# Side-chain changes in a minibinder against bacterial sigma-70

The site considered here, on the bacterial RNA polymerase subunit sigma-70, posed a problem of mixed chemistry. Aromatic and aliphatic side chains lay among charged ones, so a binder had to cover nonpolar surface without stranding polar groups away from water.

Target sequence: MEAKKFCENVEKYQNDMYVMAYAILRNETDAEDAVSNAILKAYENIGKLRSLRKMRAWLLVITKNEALLIKRKRLFLPGDETVHSYAKPVEAHYDELWDVLGQMKEEYRLVVVLFYYQGLPIKTIAEVLELPEGTVKSRLSRGKEELRKALERGDKR

Starting 72-residue minibinder: MTVDERLRLAREYRRAFREARPGSGEQEENAALFNMTLLNISLLDKDISPEVIAEYEAEADEIREEYERGLA

Here is the predicted structure of the unmutated complex.
Amino acid sequence: MEAKKFCENVEKYQNDMYVMAYAILRNETDAEDAVSNAILKAYENIGKLRSLRKMRAWLLVITKNEALLIKRKRLFLPGDETVHSYAKPVEAHYDELWDVLGQMKEEYRLVVVLFYYQGLPIKTIAEVLELPEGTVKSRLSRGKEELRKALERGDKR
Amino acid sequence: MTVDERLRLAREYRRAFREARPGSGEQEENAALFNMTLLNISLLDKDISPEVIAEYEAEADEIREEYERGLA
């Protein structure tokens, strides 16, 4: 793939990569670093991509791995981990959902984000997260229930 | 917004998805709007049966697979 075509495709998916990284790291600067690292890794490994149809999932796998590396580094070199109340990559009418998502277990947050915000099929989510499809479905159900409970509490305030 | 209004929006986004050029930004946008409308239905509309929600979620999964095929 030519460098120009690579950049065009990466630009198309950069927001998806950021949302994935933020769902793991919950830190804007770290998420930006994960995306930058993932772009470099993707360019170095573009020969492994056999179909543009798979590029979105492929980029998300690389982003997941880079985010996990940064997360591991944070455990050994603790820095200022100021957590904002919600992620920034979505329209305003969904902002209250991001506050709740930030408080969920990572495993539920990831599948809810990938399915509803990123719009990935169950099969693709299973591939990206290296999980059985049944596990993805059960985590979606659990994540939706947690969101519903939290929104009901928030609405009463 | 009522469940009926949300269901109407979901159907409109699904229609717009299918009318848009495969792999286009318009197609992606309408698929995303369908997904978020369905999430809001499942979270906010207590009167809708779980079976109806499951049918829409299966349809959302098919729409996402169709979009990915259009990227090829």
């Amino acid at each position: 793939m030519e460098a120009k075509k690579f950049c065009e495709n990466v630009e198309k998916y950069q927001n998806d990569m950021y949302v994935m990284a933020y769902a793991i790291l919950r830190n804007e600067t770290d998420a930006e670093d994960a995306v930058s690292n993932a772009i470099l890794k993707a360019y170095e490994n573009i020969g492994k991509l056999r179909s543009l149809r798979k590029m979105r999932a492929w980029l998300l796998v690389i982003t997941k791995n880079e985010a996990l590396l940064i997360k591991r580094k944070r455990l050994f070199l603790p820095g200022d981990e100021t957590v904002h109340s919600y992620a920034k990559p979505v329209e305003a009418h969904y902002d209250e959902l991001w506050d709740v998502l930030g408080q969920m277990k990572e495993e539920y947050r990831l599948v809810v984000v990938l399915f509803y915000y990123q719009g990935l099929p169950i099969k693709t989510i299973a591939e990206v997260l290296e999980l059985p499809e049944g596990t993805v479905k059960s985590r979606l159900s659990r994540g939706k229930e947690e969101l519903r409970k939290a929104l009901e509490r928030g609405d009463k305030r | 917004m009522t469940v009926d209004e949300r269901l109407r929006l979901a159907r409109e986004y699904r229609r717009a998805f299918r009318e848009a050029r495969p792999g286009s930004g318009e197609q992606e946008e309408n698929a995303a709007l369908f997904n978020m409308t369905l999430l809001n239905i499942s979270l906010l509309d207590k009167d809708i049966s779980p079976e109806v929600i499951a049918e829409y979620e299966a349809e959302a999964d098919e729409i996402r697979e169709e979009y990915e095929r259009g990227l090829a």

All structures and binding outcomes came from computational prediction, and none was measured. Each round changed the current lead, the best design so far. Throughout, changed residues belong to the binder and their contact partners to the target.

## Round 1: E28->D/L39->P

In binder helix 2, E28 lay near the like-charged D16, and L39 rested against Y116 and K144. Predicted binding after these changes was reduced, with no reliable placement on the target. Proline, lacking an amide hydrogen, may have disrupted the helix.

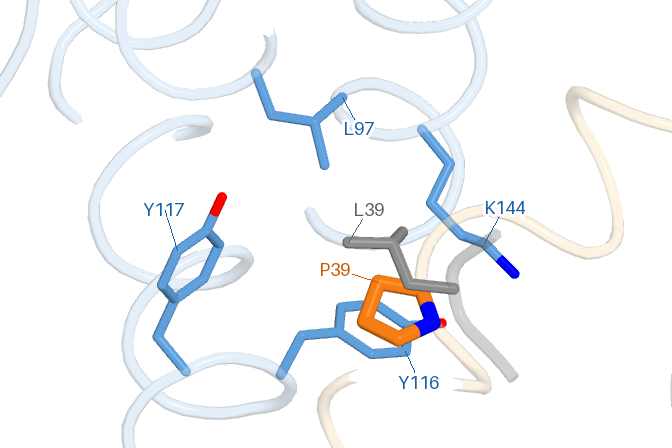
L39->P overlaid on the earlier pose, with the old side chain gray, the new orange, and target residues including Y116 and K144 blue. These views use one predicted model apiece and draw its polar contacts as dashes; the text counts only contacts that most of the models share.

## Round 2: K46->Y/D61->V/R69->W

Loop residue K46 formed a salt bridge with E152; in helix 3, D61 hydrogen-bonded to the I122 backbone and R69 grazed R53. The variant was expected to bind less tightly than the current lead. Its pose was uncertain, but losing two polar interactions was a plausible cost.

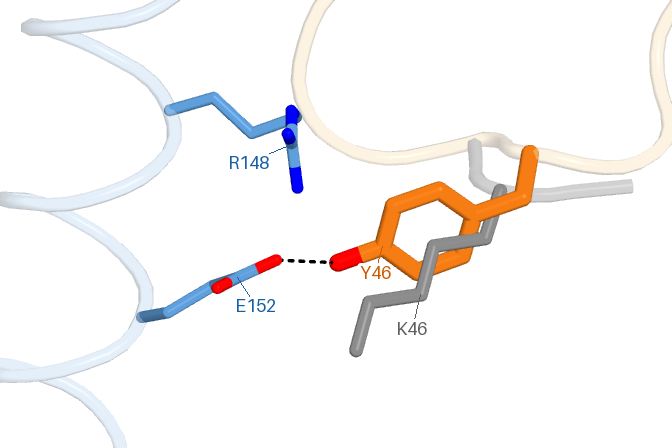
K46->Y beside target R148 and E152.

## Round 3: V52->L/R64->F

In helix 3, V52 had no lasting partner, whereas R64 hydrogen-bonded to the F115 backbone and lay along the target's G119–P121 loop. This variant was modelled as a weaker binder, without a settled pose. Phenylalanine's inability to supply that hydrogen bond may have mattered.

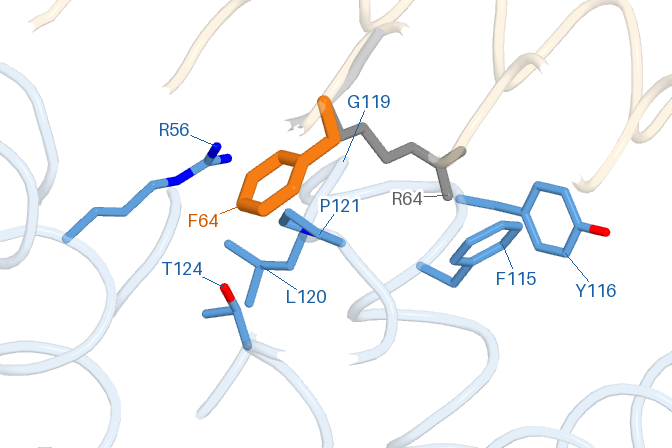
R64->F overlaid on the earlier pose, near target F115 and P121.

## Round 4: E28->I/R64->I

Isoleucine replaced both E28, near D16, and R64, against the target loop. Computed binding fell, and no dependable pose emerged. Any relief of charge repulsion apparently failed to offset the loss of arginine's contacts.

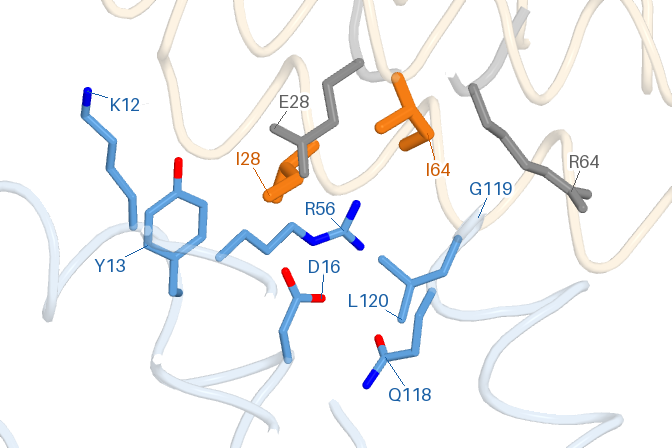
E28->I/R64->I with target D16, G119 and L120.

## Round 5: L43->F/R64->M

L43, in helix 2, nestled among K144, L147, R148 and L151, while R64 bonded to F115. The variant was expected to bind more weakly. It could not be placed reliably, leaving crowding at 43 and a lost hydrogen bond at 64 as possible causes.

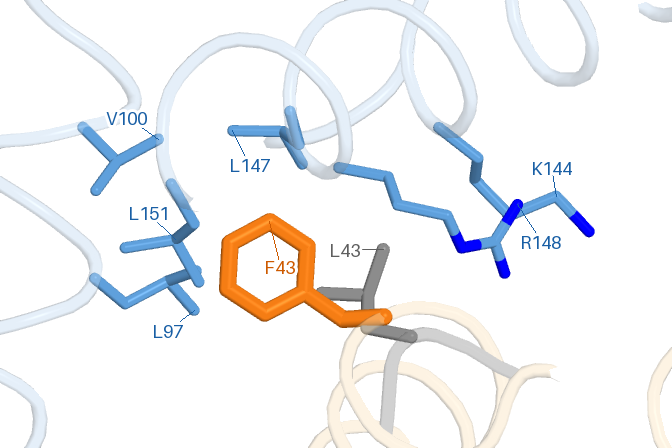
L43->F among target K144, L147, R148 and L151.

## Round 6: L44->Y/R69->Q

L44, in helix 2, only brushed L151, as R69 did R53. The variant was predicted to bind more tightly and became the current lead. Y44 packed against L151, Q69 had no persistent partner, and binder L43 gained contact with target L97. The larger ring probably extended the nonpolar patch, although neither change was tested alone.

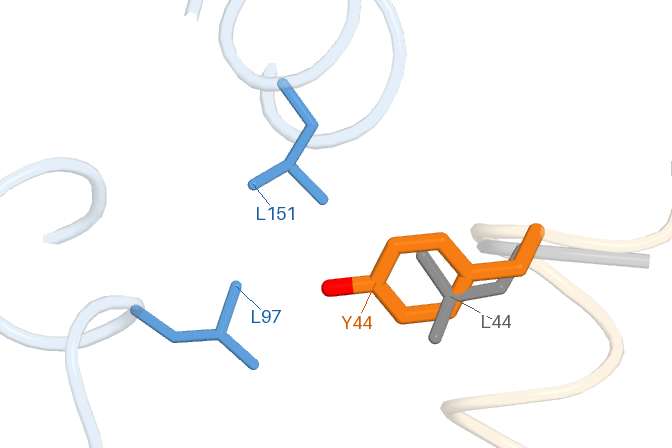
L44->Y beside target L97 and L151.

## Round 7: S42->R/L43->P

In helix 2, the S42 backbone hydrogen-bonded to R148, and L43 touched L97, L147 and L151. Predicted binding was greatly reduced, with no credible pose. Proline may have distorted the helix, and arginine may have repelled R148.

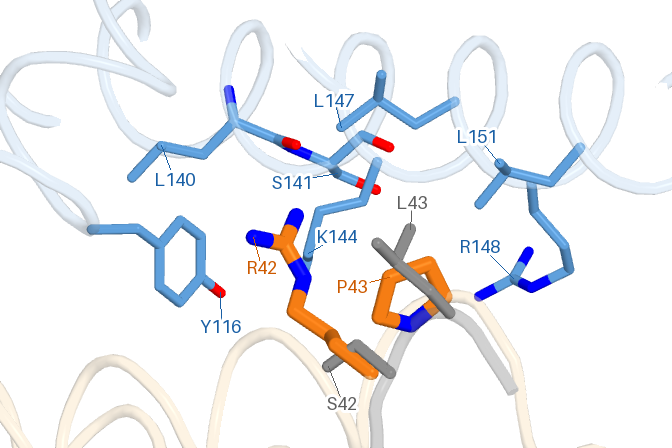
S42->R/L43->P overlaid on the earlier pose, near target L147, R148 and L151.

## Round 8: N35->F/M36->F/R64->Y

N35 and M36, in helix 2, met Y116, with M36 also reaching Y117; R64 lined the target loop. The variant was expected to bind far less tightly. Its placement was unresolved, perhaps because three aromatic rings demanded too much room.

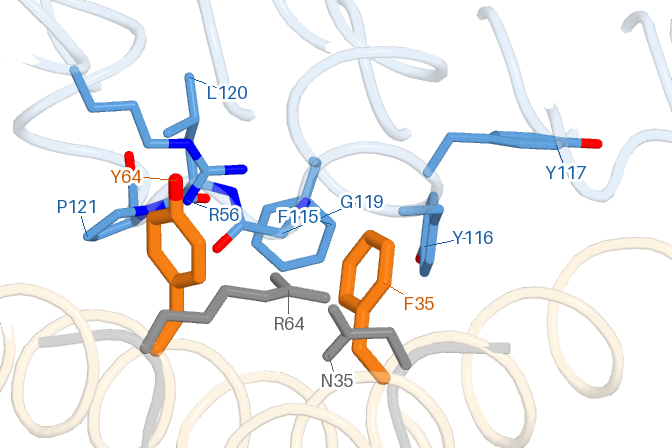
N35->F/R64->Y overlaid on the earlier pose, near target Y116 and P121.

## Round 9: N35->I/D61->L

N35 contacted Y116, and D61 bonded to the I122 backbone. Modelling gave a much weaker binder with no defined pose. Leucine could not keep that hydrogen bond, and branched isoleucine possibly fitted poorly against Y116.

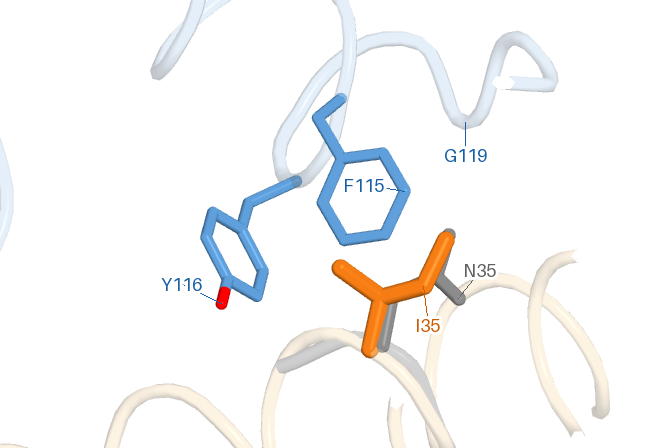
N35->I overlaid on the earlier pose, near target F115, Y116 and G119.

## Round 10: S42->Y/L43->Y

S42 held R148 through its backbone, and L43 sat among the target's leucines. Computed binding dropped sharply, and the pose was unreliable. Two adjacent tyrosines may have been too bulky for this patch.

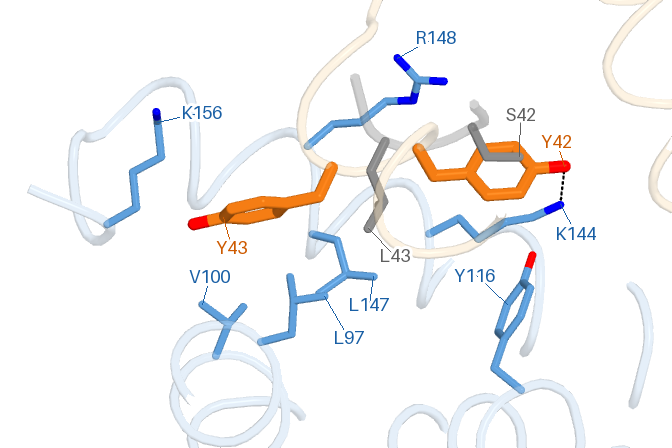
S42->Y/L43->Y with target L97, L147 and R148.

## Round 11: L39->Y/D61->L

L39 lay against Y116 and K144, and D61 against I122. The variant was expected to bind far more weakly and found no consistent placement. Crowding at 39 may have compounded the missing hydrogen bond at 61.

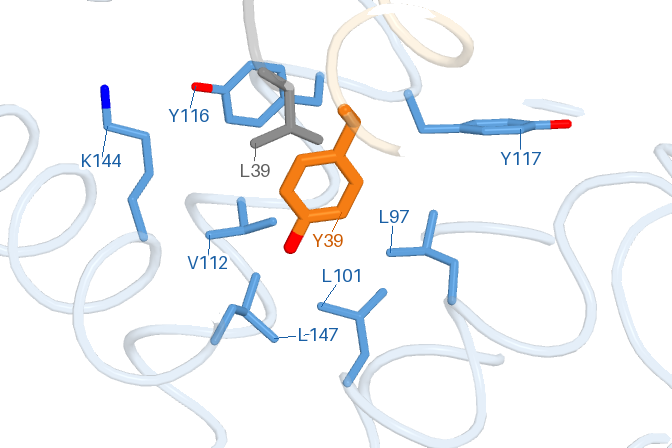
L39->Y among target V112, Y116 and K144.

## Round 12: S42->E/R64->E/E65->Y

S42 bonded to R148, while R64 and its helix 3 neighbour E65 both touched P121. The variant was predicted to bind about as tightly as the current lead, which was retained. It adopted a different pose, with E42 and E64 forming salt bridges to target K48 and R50, respectively, and Y65 lacking a regular partner. The tie therefore said little about the original site.

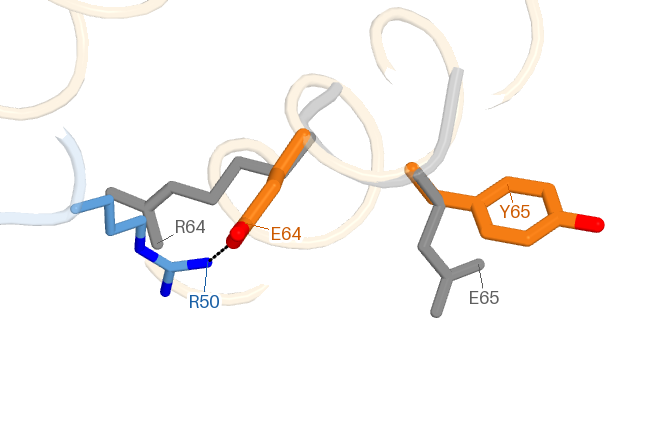
R64->E/E65->Y with target R50, the old binder overlaid on the new pose.

## Round 13: L43->E/A72->L

L43 occupied the leucine patch, and the terminal A72 touched R53. Predicted binding was much reduced, without a trustworthy pose. Burying a carboxylate among leucines would probably have been costly.

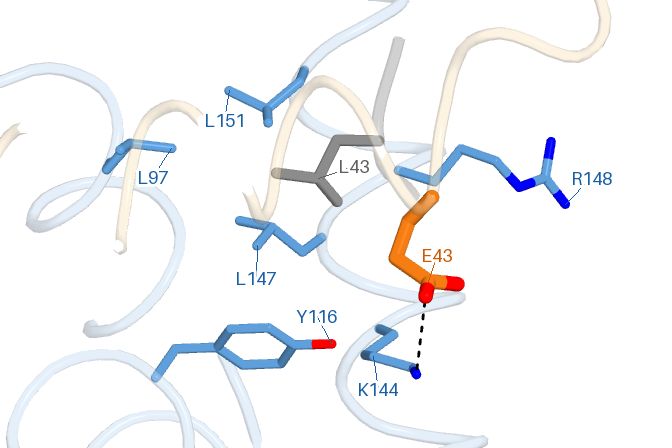
L43->E among target L97, L147 and L151.

## Round 14: L39->E/S42->E/E65->D

L39 contacted Y116 and K144, S42 bonded to R148, and E65 met P121. The variant was expected to bind far less tightly. Its pose remained undetermined, though lost nonpolar packing at 39 was a likely contributor.

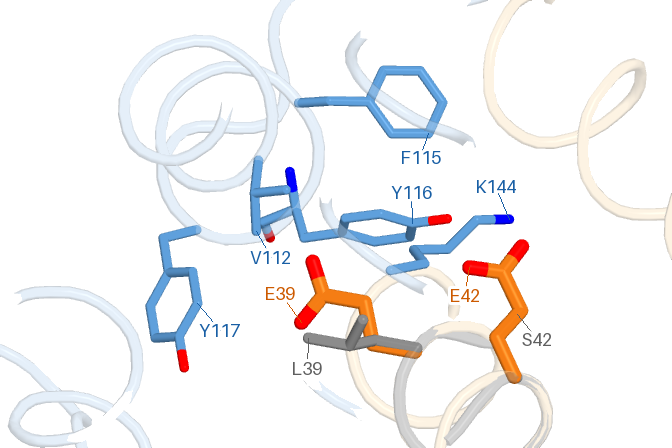
L39->E/S42->E overlaid on the earlier pose, near target Y116 and K144.

## Round 15: L43->F/E57->V/E68->Y

L43 faced the leucines; in helix 3, E57 hydrogen-bonded to Y116 and paired with K144, and E68 hydrogen-bonded to T124. This variant was modelled as a far weaker binder of uncertain placement. Removing both glutamates plausibly added to a poor fit at 43.

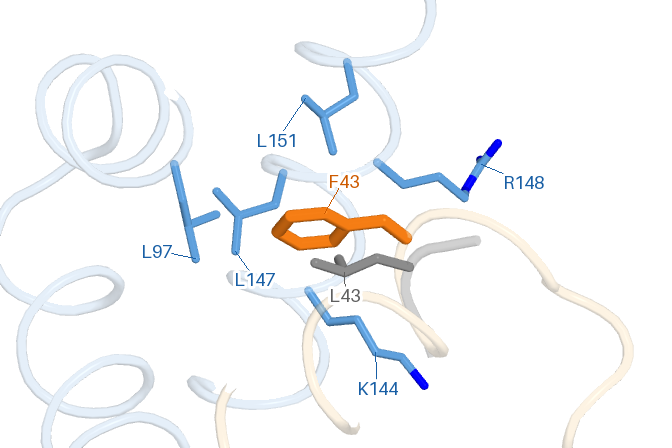
L43->F beside target L97, L147 and L151.

## Round 16: L39->F/L43->V

L39 adjoined Y116 and K144, and L43 the leucine patch. Computed binding declined, with no convincing pose. Both replacements were nonpolar, suggesting that shape mattered as well as hydrophobicity.

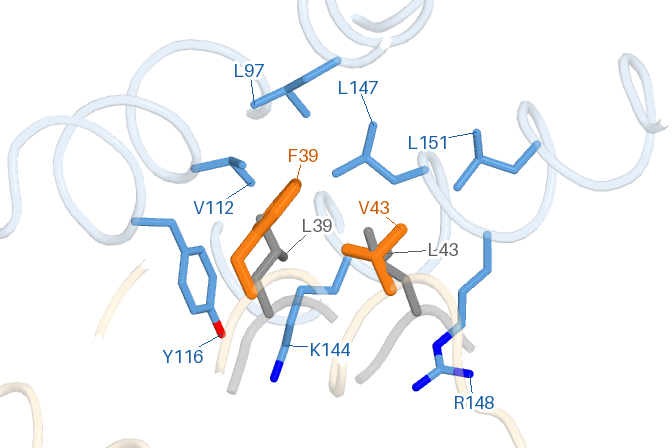
L39->F/L43->V with target Y116, K144 and L147.

## Round 17: V3->I/L7->F/N35->A

V3 and L7, in helix 1, made no sustained target contact, whereas N35 touched Y116. The variant was expected to bind less tightly. No pose was secure, and the contacts did not explain the loss.

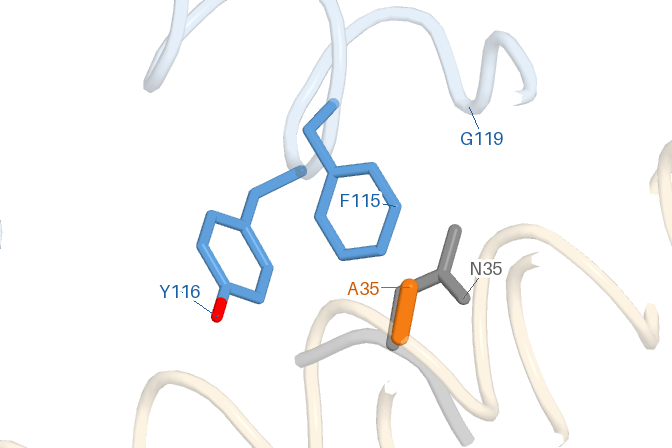
N35->A near target F115, Y116 and G119.

## Round 18: N35->A/R64->H/Q69->A

N35 met Y116, R64 lined the target loop, and Q69 had no stable partner. The variant was predicted to bind far more tightly and became the current lead.

A35 still touched Y116, H64 packed against F115 as well as the loop, and the A69 backbone hydrogen-bonded to R53. Binder A60 and E68 gained packing against F115 and T124, respectively, although E28 again approached D16. Histidine's compact polar ring may have suited the loop, while the alanines may have stabilised their helices. No change was isolated, but the presence of N35->A in round 17 suggested that its companions decided the difference.

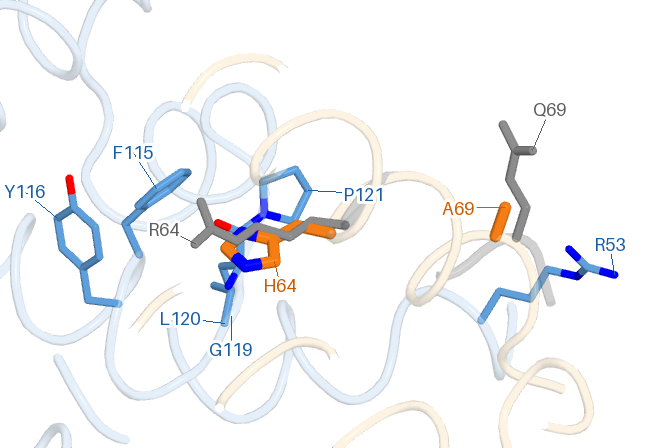
R64->H/Q69->A with target R53, F115 and P121.

## Round 19: A32->Q/M36->E

In helix 2, A32 skimmed Y116, while M36 contacted Y94, Y116 and Y117. Predicted binding improved, and both changes were kept. Q32 lay against Q118 and hydrogen-bonded to its backbone, whereas E36 retained only Y117. Elsewhere, binder L39 gained packing with Y117, E57 with Y116, and E68 with R56. The new bond and added packing probably outweighed methionine's lost contacts, though the two changes were not separated.

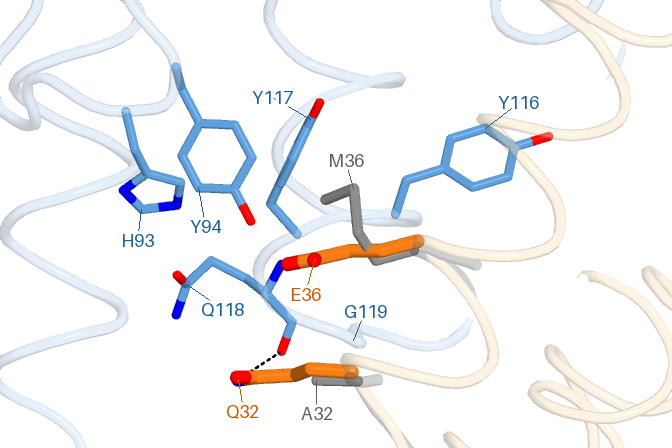
A32->Q/M36->E with target Y94, Y116, Y117 and Q118.

## The combined changes: A32->Q/N35->A/M36->E/L44->Y/R64->H/R69->A

The round 19 design was the best overall, with a confidently modelled interface and far better predicted binding than the start.

Final sequence: MTVDERLRLAREYRRAFREARPGSGEQEENAQLFAETLLNISLYDKDISPEVIAEYEAEADEIHEEYEAGLA

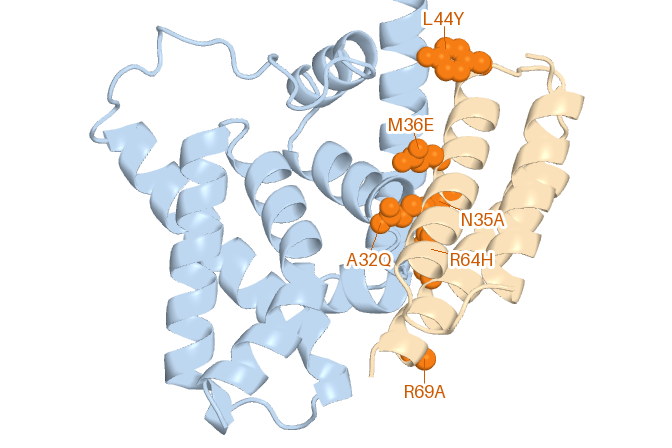
The final complex, with the target pale blue, the binder pale orange, and side chains differing from the start as orange spheres.

On binder helix 2, the predictions favored leucine at 39 against target Y116, Y117 and K144, leucine at 43 against L147, R148 and L151, and tyrosine at 44 against L151. Beside these lay a small alanine at 35, glutamate at 36, and glutamine at 32 reaching the Q118 backbone.

On helix 3 they favored polar side chains with specific target partners: E57 for Y116 and K144, D61 for the I122 backbone, and E68 for R56 and T124. Binder H64 both covered the target loop and, in the final model, hydrogen-bonded to the F115 backbone, while K46, between the helices, paired with target E152.

The predictions disfavored proline in helix 2, charge or altered shape at 39 and 43, bulk at 35, and hydrophobic replacements at 57, 61 and 64. Because changes were always made together, each of these preferences remained an inference.